The binder covers a mostly hydrophobic patch on a peptidase M24 domain-containing protein from a marine sediment metagenome. Two helical segments of the target supply isoleucine, leucine and phenylalanine side chains, while an adjacent strand offers hydrogen-bonding groups. All structures and binding outcomes described here are computed, not measured.

Target sequence: MGVDIGRAFLYKEEINKACMVAAEEASKCIDIEAAQDLGVNRLADNYPDIIYEFFYKNYKGTADCSINNLQYNVIESIDNPKYIEVYCEADVSCFFLKIISINSITVHTKANGRLRRIK

Starting binder sequence: NNYNDDDDALLFFLIYIFDGVALGKDLDTKDLEKQAKKAVSGFKAVKNEDPDRAKKYKKFYKAVRKFVRKDPKAKKKYKPYLKALDKLLGV

Modelled complex:
């Protein structure tokens, strides 16, 4: 197994796991007041903070892999949520690919978190 | 099938070919065909939606192709894959 492909695969899998945890935890962030007072299923306004908190709790990062972009989206909307998408783009440093002047490669991950229903 | 097909599949296929040549490995033909199919499918899903990534893959492919062509054994072994990638990436 080549070092470059093994490292790319490893970091992509670690980042994907972090995205999965972040999406799952954010999907639990229900606006309690909206549910109790208005009977609506709405995500709490601070759900993005939960995404960032749990992503970085689960991805320890190294000098060899830098996160370029951590994005999220609520389908269909924060006021009518069905699921949360969490996307990550990261650069993984290269060893042997530097022979052909490729110093890093970019990997992409996406994970979904479905919202729990209000009883 | 868009996101569930690994849209990094072409990237990993190019790295797989490079590593095979650089490390002198005799990559299994069944594996190469399987990874080539995933690479084609994954890139077609991304091509029109992400032109900047398509440009990066084209540049990366050209570097890998040049490297492969310098080795006569690798050039012969990977010829059908390079022809398919030339067509896929418009080079």
């Amino acid at each position: 197994m080549g070092v470059d492909i093994g490292r790319a695969f490893l970091y992509k899998e670690e980042i994907n796991k972090a995205c999965m945890v972040a999406a799952e935890e954010a999907s639990k962030c229900i606006d309690i007041e909206a549910a109790q007072d208005l009977g609506v299923n709405r995500l709490a306004d601070n759900y993005p903070d939960i995404i960032y908190e749990f992503f970085y709790k689960n991805y320890k990062g190294t000098a060899d892999c830098s996160i370029n972009n951590l994005q999220y989206n609520v389908i269909e909307s924060i006021d009518n949520p069905k699921y949360i998408e969490v996307y990550c783009e990261a650069d993984v440093s290269c060893f042997f690919l530097k022979i052909i002047s490729i110093n890093s490669i970019t990997v992409h991950t996406k994970a979904n978190g479905r919202l729990r229903r209000i009883k | 099938n868009n996101y569930n097909d690994d849209d990094d599949a072409l990237l990993f296929f190019l790295i797989y070919i490079f590593d095979g040549v650089a490390l002198g490995k005799d990559l299994d033909t069944k594996d190469l065909e399987k990874q080539a199919k995933k690479a084609v499918s994954g890139f077609k899903a991304v091509k029109n939606e992400d032109p900047d990534r398509a440009k990066k893959y084209k540049k990366f492919y050209k570097a890998v192709r040049k490297f492969v062509r310098k080795d006569p054994k690798a050039k012969k072994k990977y010829k059908p894959y390079l022809k398919a990638l030339d067509k896929l990436l418009g080079v």

The binder's first helix lays Leu11, Phe12, Ile15 and Phe18 across the patch, its third helix adds Phe60, Ala63 and Phe67, and its N-terminal loop meets the strand. Each variant is made from and compared with the parent, the best design so far. Residues belong to the binder unless labelled as the target's.

## Variant 1

Val64Tyr and Phe67Val alter the third helix, where Val64 grazes target Ile100 and Phe67 rests against it. The calculation strongly disfavors the pair and yields no reliable complex. Tyrosine may crowd the site, or valine may leave the isoleucine uncovered.

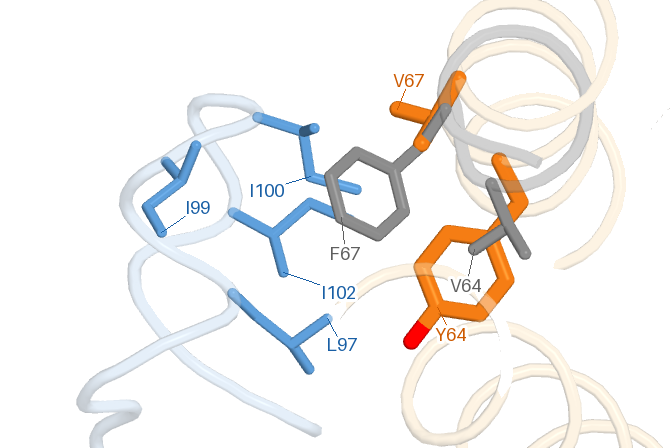
Val64Tyr and Phe67Val near target Leu97, Ile99, Ile100 and Ile102, with old side chains gray, new ones orange and target residues blue. Only one of the repeated predictions is pictured each time, with dashes for its possible hydrogen bonds; the description keeps to bonds found in a majority of the models.

## Variant 2

Asp5Asn neutralizes a loop residue with no lasting target contact. Predicted affinity is essentially unchanged, and the parent is kept. Asparagine also finds no stable partner, which probably explains the indifference.

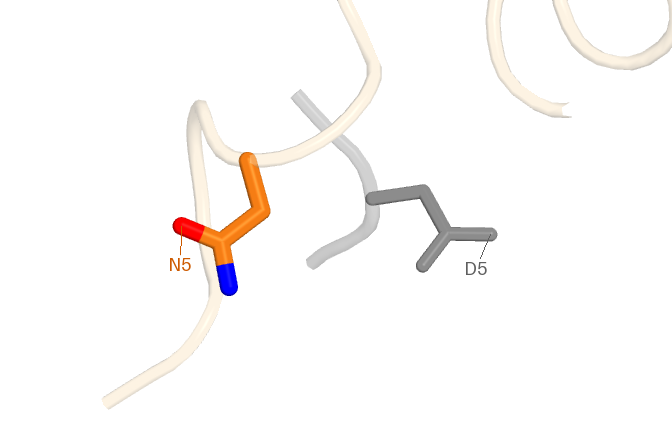
Asp5Asn, with the old binder superimposed on the new pose and no target residue near enough to draw.

## Variant 3

Arg53Tyr replaces a third-helix residue that lies against target His108 and hydrogen-bonds to it. The modelled interaction gets weaker. Tyrosine still touches the histidine but lacks the hydrogen bond, a plausible cause. Elsewhere, Leu23 gains contact with target Phe96, while Ile15 loses target Ile105.

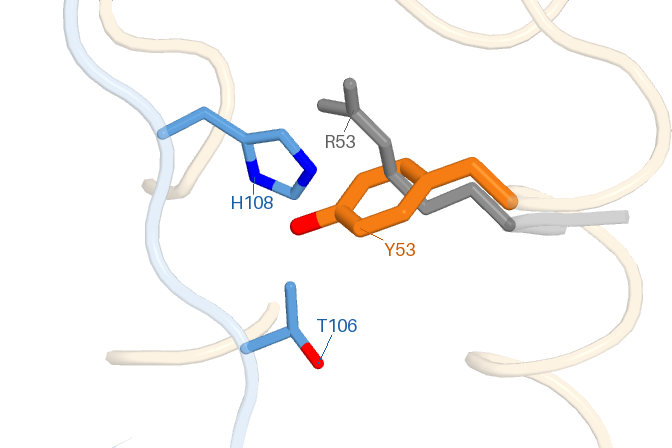
Arg53Tyr beside target Thr106 and His108.

## Variant 4

Phe18Pro and Asp19Ser change the first helix. Phe18 nestles among target Phe96, Leu97 and Ile100, and Asp19 touches target Gly2 near the like-charged target Asp4. The pair is expected to reduce affinity greatly, and no dependable binding mode emerges. Proline removes the aromatic ring and may disrupt the helix, although serine could also contribute.

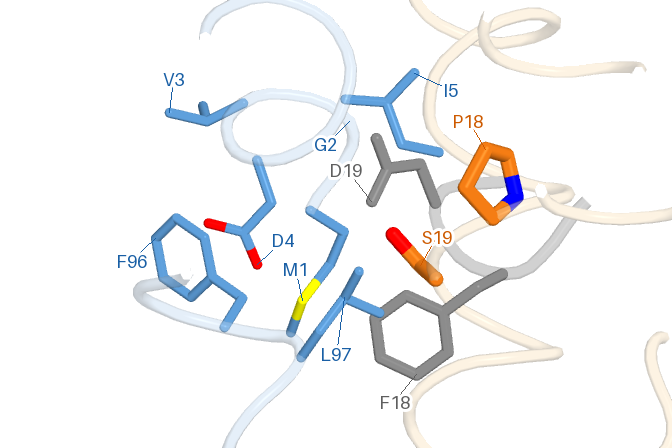
Phe18Pro and Asp19Ser near target Gly2, Asp4, Phe96 and Leu97.

## Variant 5

This variant combines Tyr3Pro, Asp8Tyr, Ile15Val and Phe67Tyr. In the loop, Tyr3 touches target Lys110, and Asp8 forms a salt bridge with target Lys12 and hydrogen bonds with target His108. Ile15 contacts target Asp4, Ile5, Leu97 and Ile105, while Phe67 meets target Ile100.

Predicted binding is far weaker, with no well-defined complex. Losing the Asp8 carboxylate is one possible cause among several.

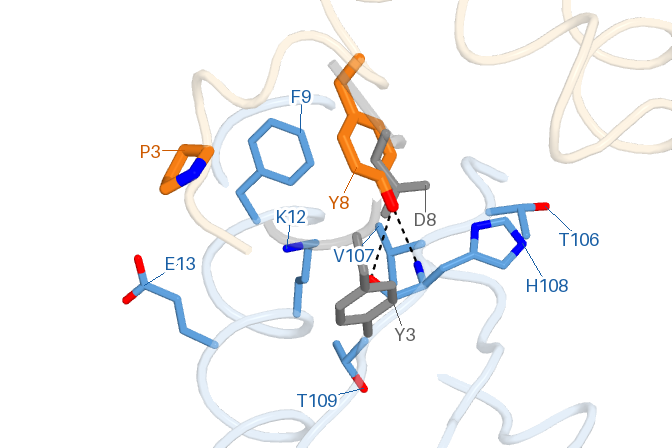
Tyr3Pro and Asp8Tyr near target Phe9, Lys12, Val107 and His108.

## Variant 6

Asp8Tyr is paired with Phe60His, changing both the polar link to target Lys12 and His108 and a ring resting on target Leu97 and Ile102. The combination is heavily disfavored by the calculation, which cannot place the binder reliably. Tyrosine cannot form the salt bridge, and histidine may be too polar for these aliphatic neighbors.

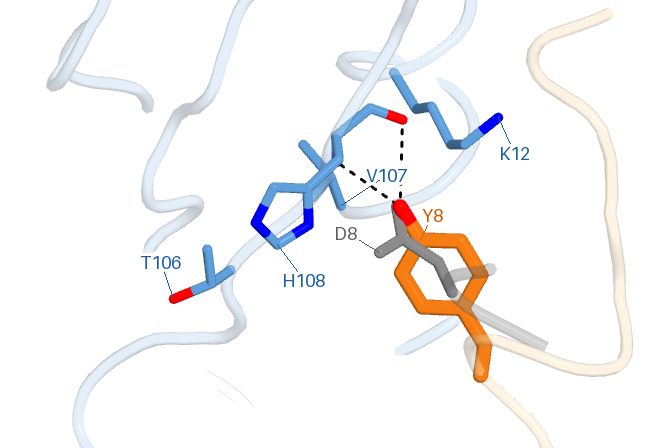
Asp8Tyr beside target Lys12, Thr106, Val107 and His108.

## Variant 7

Phe60Leu puts a smaller hydrophobic side chain at the third-helix position facing target Leu97 and Ile102. It is expected to enhance affinity, and this variant becomes the parent. Leu60 retains only target Ile102, but Ala63 now also reaches that residue, and Lys56 hydrogen-bonds to target Thr106. Reduced bulk may let the helix settle more favorably.

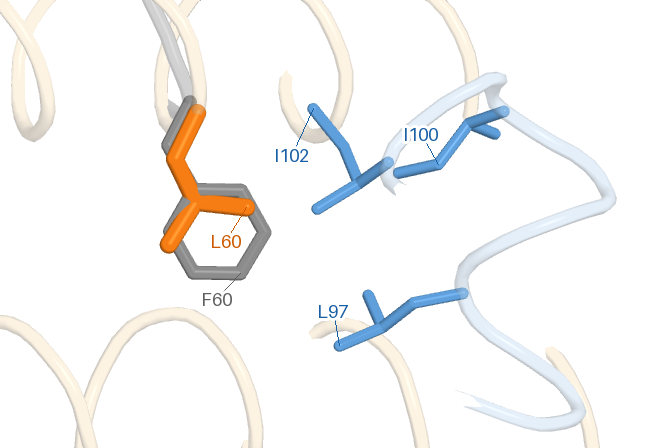
Phe60Leu near target Leu97, Ile100 and Ile102.

## Variant 8

Tyr16Trp enlarges a first-helix ring that only brushes target Ile5 in this parent. The modelled interaction stays about as strong, so the substitution is not kept. Tryptophan contacts the isoleucine more fully, apparently without net benefit.

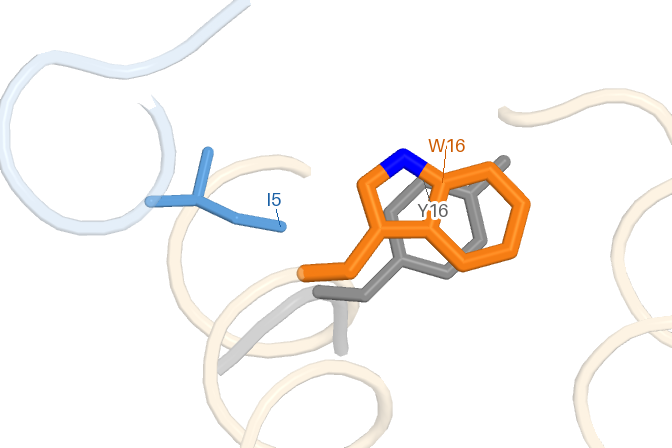
Tyr16Trp beside target Ile5.

## Variant 9

Asp5Asn accompanies Asp19Glu. In this parent Asp5 grazes target Lys12, and Asp19 merely sits near the negative charge of target Asp4. The calculation favors the pair, and both substitutions are carried forward.

Glu19 lies against target Val3, Asp4 and Ile5 and hydrogen-bonds to the backbone of the latter two. Asn5 rests on target Lys12 and Leu23 on target Phe96, while Asp50 approaches the like-charged target Glu89. Because Asp5Asn alone was neutral earlier, glutamate is the likelier contributor. Its extra methylene probably lets it reach the free backbone amides at the start of the target helix, outweighing the nearby repulsion.

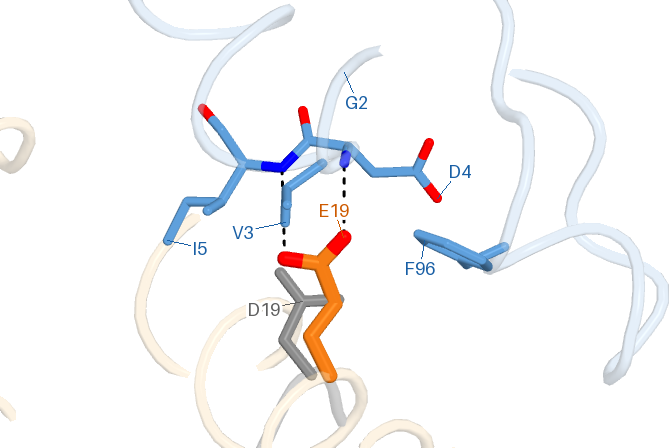
Asp19Glu near target Gly2, Val3, Asp4 and Ile5.

## Variant 10

Asp8Tyr and Leu60Gln replace, respectively, the partner of target Lys12 and His108 and the leucine on target Ile102. Predicted affinity falls sharply, and no credible pose remains. A lost salt bridge, a polar amide facing isoleucine, or both could be responsible.

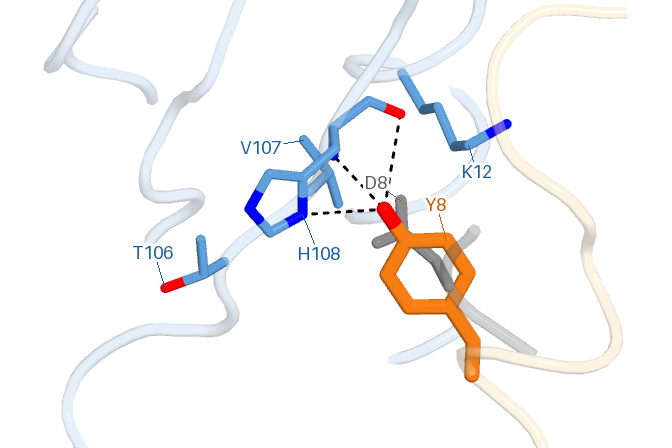
Asp8Tyr with target Lys12, Thr106, Val107 and His108.

## Variant 11

Glu19Asp, Leu23Met, Arg53Ser and Lys56Gln are made together. The original residues engage the target's helix start, Phe96, His108 and Thr106, respectively. The modelled interaction gets much weaker.

Met23 keeps its partner, Ser53 and Gln56 hydrogen-bond to theirs, and Lys59 gains target Ile102. Asp19, however, loses the backbone hydrogen bonds and only skims target Met1 and Gly2. Its shorter reach is the most evident explanation, though it is not tested alone.

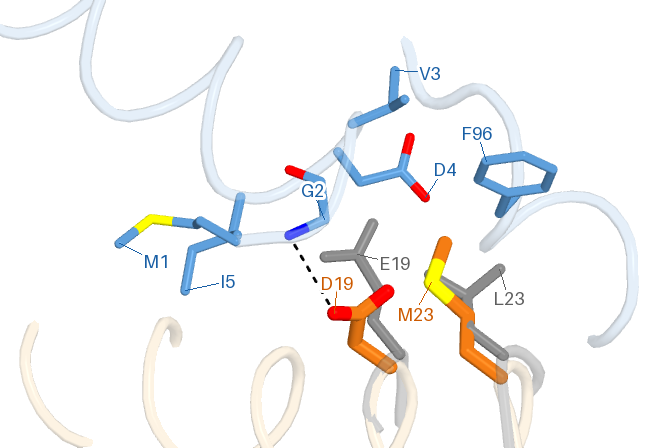
Glu19Asp and Leu23Met near target Met1 through Ile5 and Phe96.

## Variant 12

The substitutions are Tyr3Phe, Phe18Asp, Glu19Trp and Arg53Thr. In the parent, Tyr3 touches target Phe9, Phe18 sits in the hydrophobic patch, Glu19 bonds to the target backbone, and Arg53 lies on target His108. This set is expected to reduce affinity substantially and gives no trustworthy complex. Burying aspartate among nonpolar groups is probably costly, and tryptophan cannot accept hydrogen bonds as glutamate does.

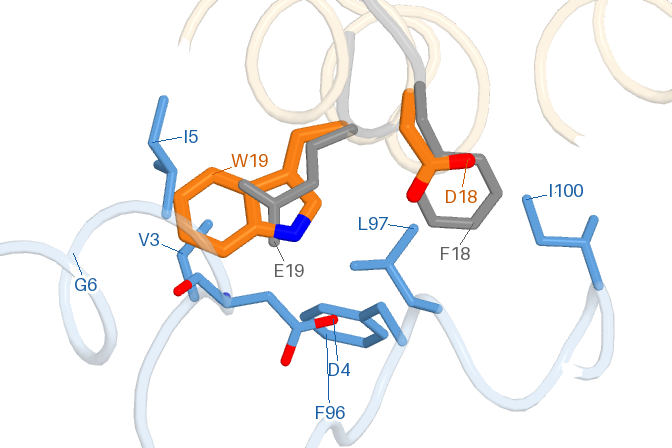
Phe18Asp and Glu19Trp, superimposed on the earlier design's pose, near target Asp4, Ile5, Phe96, Leu97 and Ile100.

## Variant 13

Tyr3Phe, Tyr16Phe, Phe18Ile and Phe67Ser all replace aromatic residues. The tyrosines touch target Phe9 and Ile5, respectively, and both phenylalanines cover the patch around target Ile100. The calculation strongly disfavors the variant, leaving its placement unresolved. Losing the rings on the patch plausibly matters more than losing the hydroxyls.

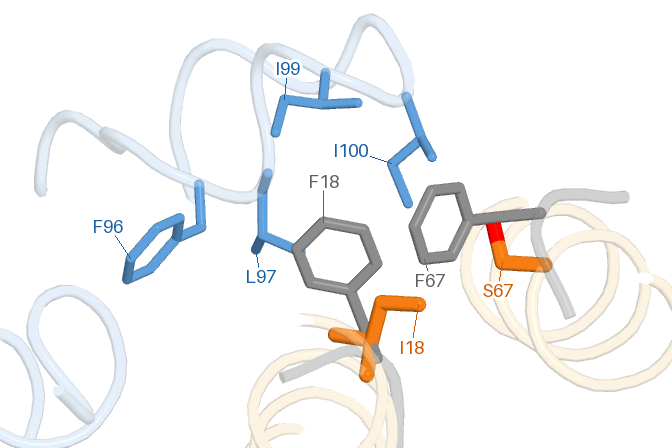
Phe18Ile and Phe67Ser near target Phe96, Leu97, Ile99 and Ile100.

## Variant 14

Tyr3Phe, Ile15Val, Glu19Asp and Leu60Trp alter residues whose respective target contacts include Phe9, Ile105, the helix backbone and Ile102. Modelled binding becomes far weaker.

Phe3 disengages, Val15 no longer reaches target Ile105, and Asp19 loses the backbone hydrogen bonds while staying near target Asp4. Trp60 touches target Ile102 and Ile105, but Ala63 loses target Ile102. The shortened side chains and the bulky tryptophan may each impair the fit.

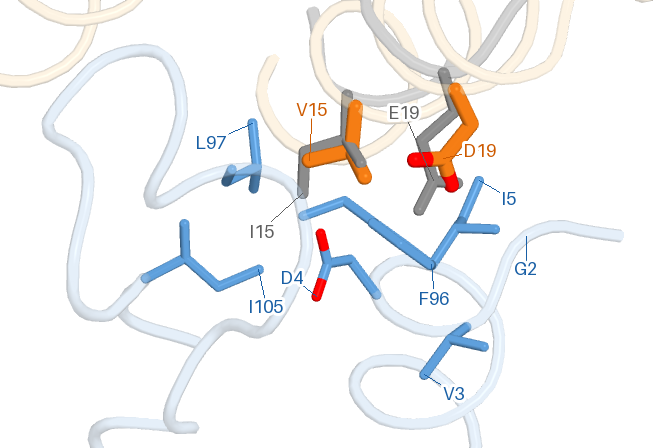
Ile15Val and Glu19Asp near target Gly2, Asp4, Ile5, Leu97 and Ile105.

## Variant 15

Lys56Gln replaces the third-helix lysine that hydrogen-bonds to target Thr106. The calculation shows no clear preference, and the parent stands. Gln56 scarcely reaches the threonine, while Glu19 shifts to touch target Gly2 and bond to the backbone of target Val3, and Lys25 meets target Met1. The lysine's hydrogen bond seems either dispensable or offset by these changes.

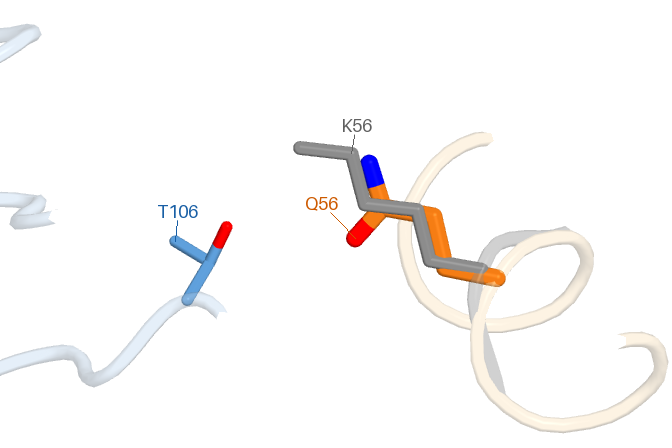
Lys56Gln beside target Thr106.

## Variant 16

Asn4His in the loop is combined with Leu10Gly, Tyr16Trp and Ala22Leu in the first helix. Of the original residues, only Tyr16 has a consistent partner, target Ile5. The modelled interaction gets stronger, and all four substitutions are kept.

His4 hydrogen-bonds to target Gln71 and Glu85, rests on target Tyr87, and bonds through its backbone to target Lys110. Nearby, Asp6 gains target Lys12, His108 and Thr109. Leu22 covers target Phe96 and Ile99, whereas Gly10 has no lasting contact and Trp16 only brushes target Ile5. A better-anchored loop and wider hydrophobic coverage are both likely contributors, but their shares cannot be separated.

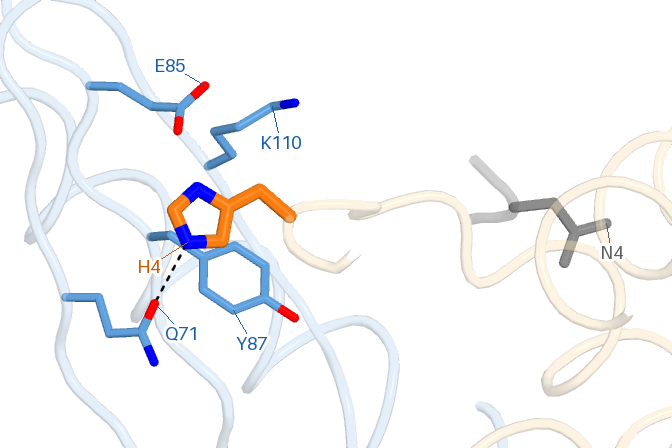
Asn4His near target Gln71, Glu85, Tyr87 and Lys110, with the old binder superimposed on the new pose.

## Final design and target preferences

Variant 16 is the best design overall, with a confidently modelled interface and much stronger predicted binding than the starting binder. It carries Asn4His, Asp5Asn, Leu10Gly, Tyr16Trp, Asp19Glu, Ala22Leu and Phe60Leu.

Final binder sequence: NNYHNDDDAGLFFLIWIFEGVLLGKDLDTKDLEKQAKKAVSGFKAVKNEDPDRAKKYKKLYKAVRKFVRKDPKAKKKYKPYLKALDKLLGV

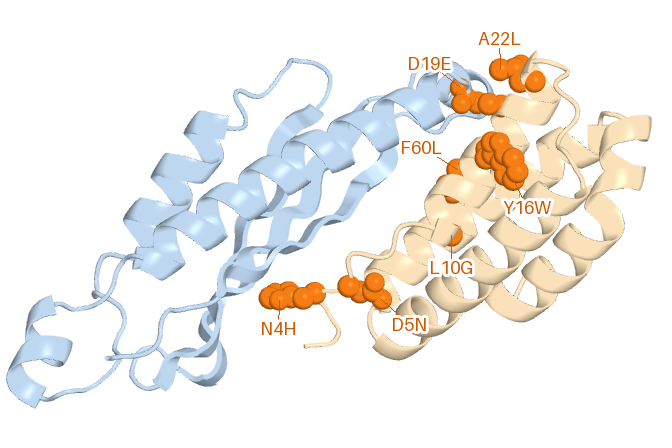
The final complex, with the target pale blue, the binder pale orange and side chains that differ from the start shown as orange spheres.

The predictions favor a hydrophobic center held by polar contacts at either end. Leu11, Phe12, Ile15, Phe18, Leu22 and Leu23 form that center with Leu60, Ala63 and Phe67, and leucine is preferred over phenylalanine at position 60. At one end, position 19 appears to need the length of glutamate to reach the target's helix backbone. At the other, the favored design has Asp8 bridging target Lys12 and His108, arginine rather than tyrosine at 53, and His4 and Asp6 along the target's strands.

Single substitutions tried at positions 5, 16 and 56 make little predicted difference. The calculation disfavors variants that remove the Asp8 carboxylate, shorten Ile15 or Glu19, lose the rings at 18 or 67, or put a polar or very bulky residue at 60. These changes occur only in combinations, so their individual costs remain inferences.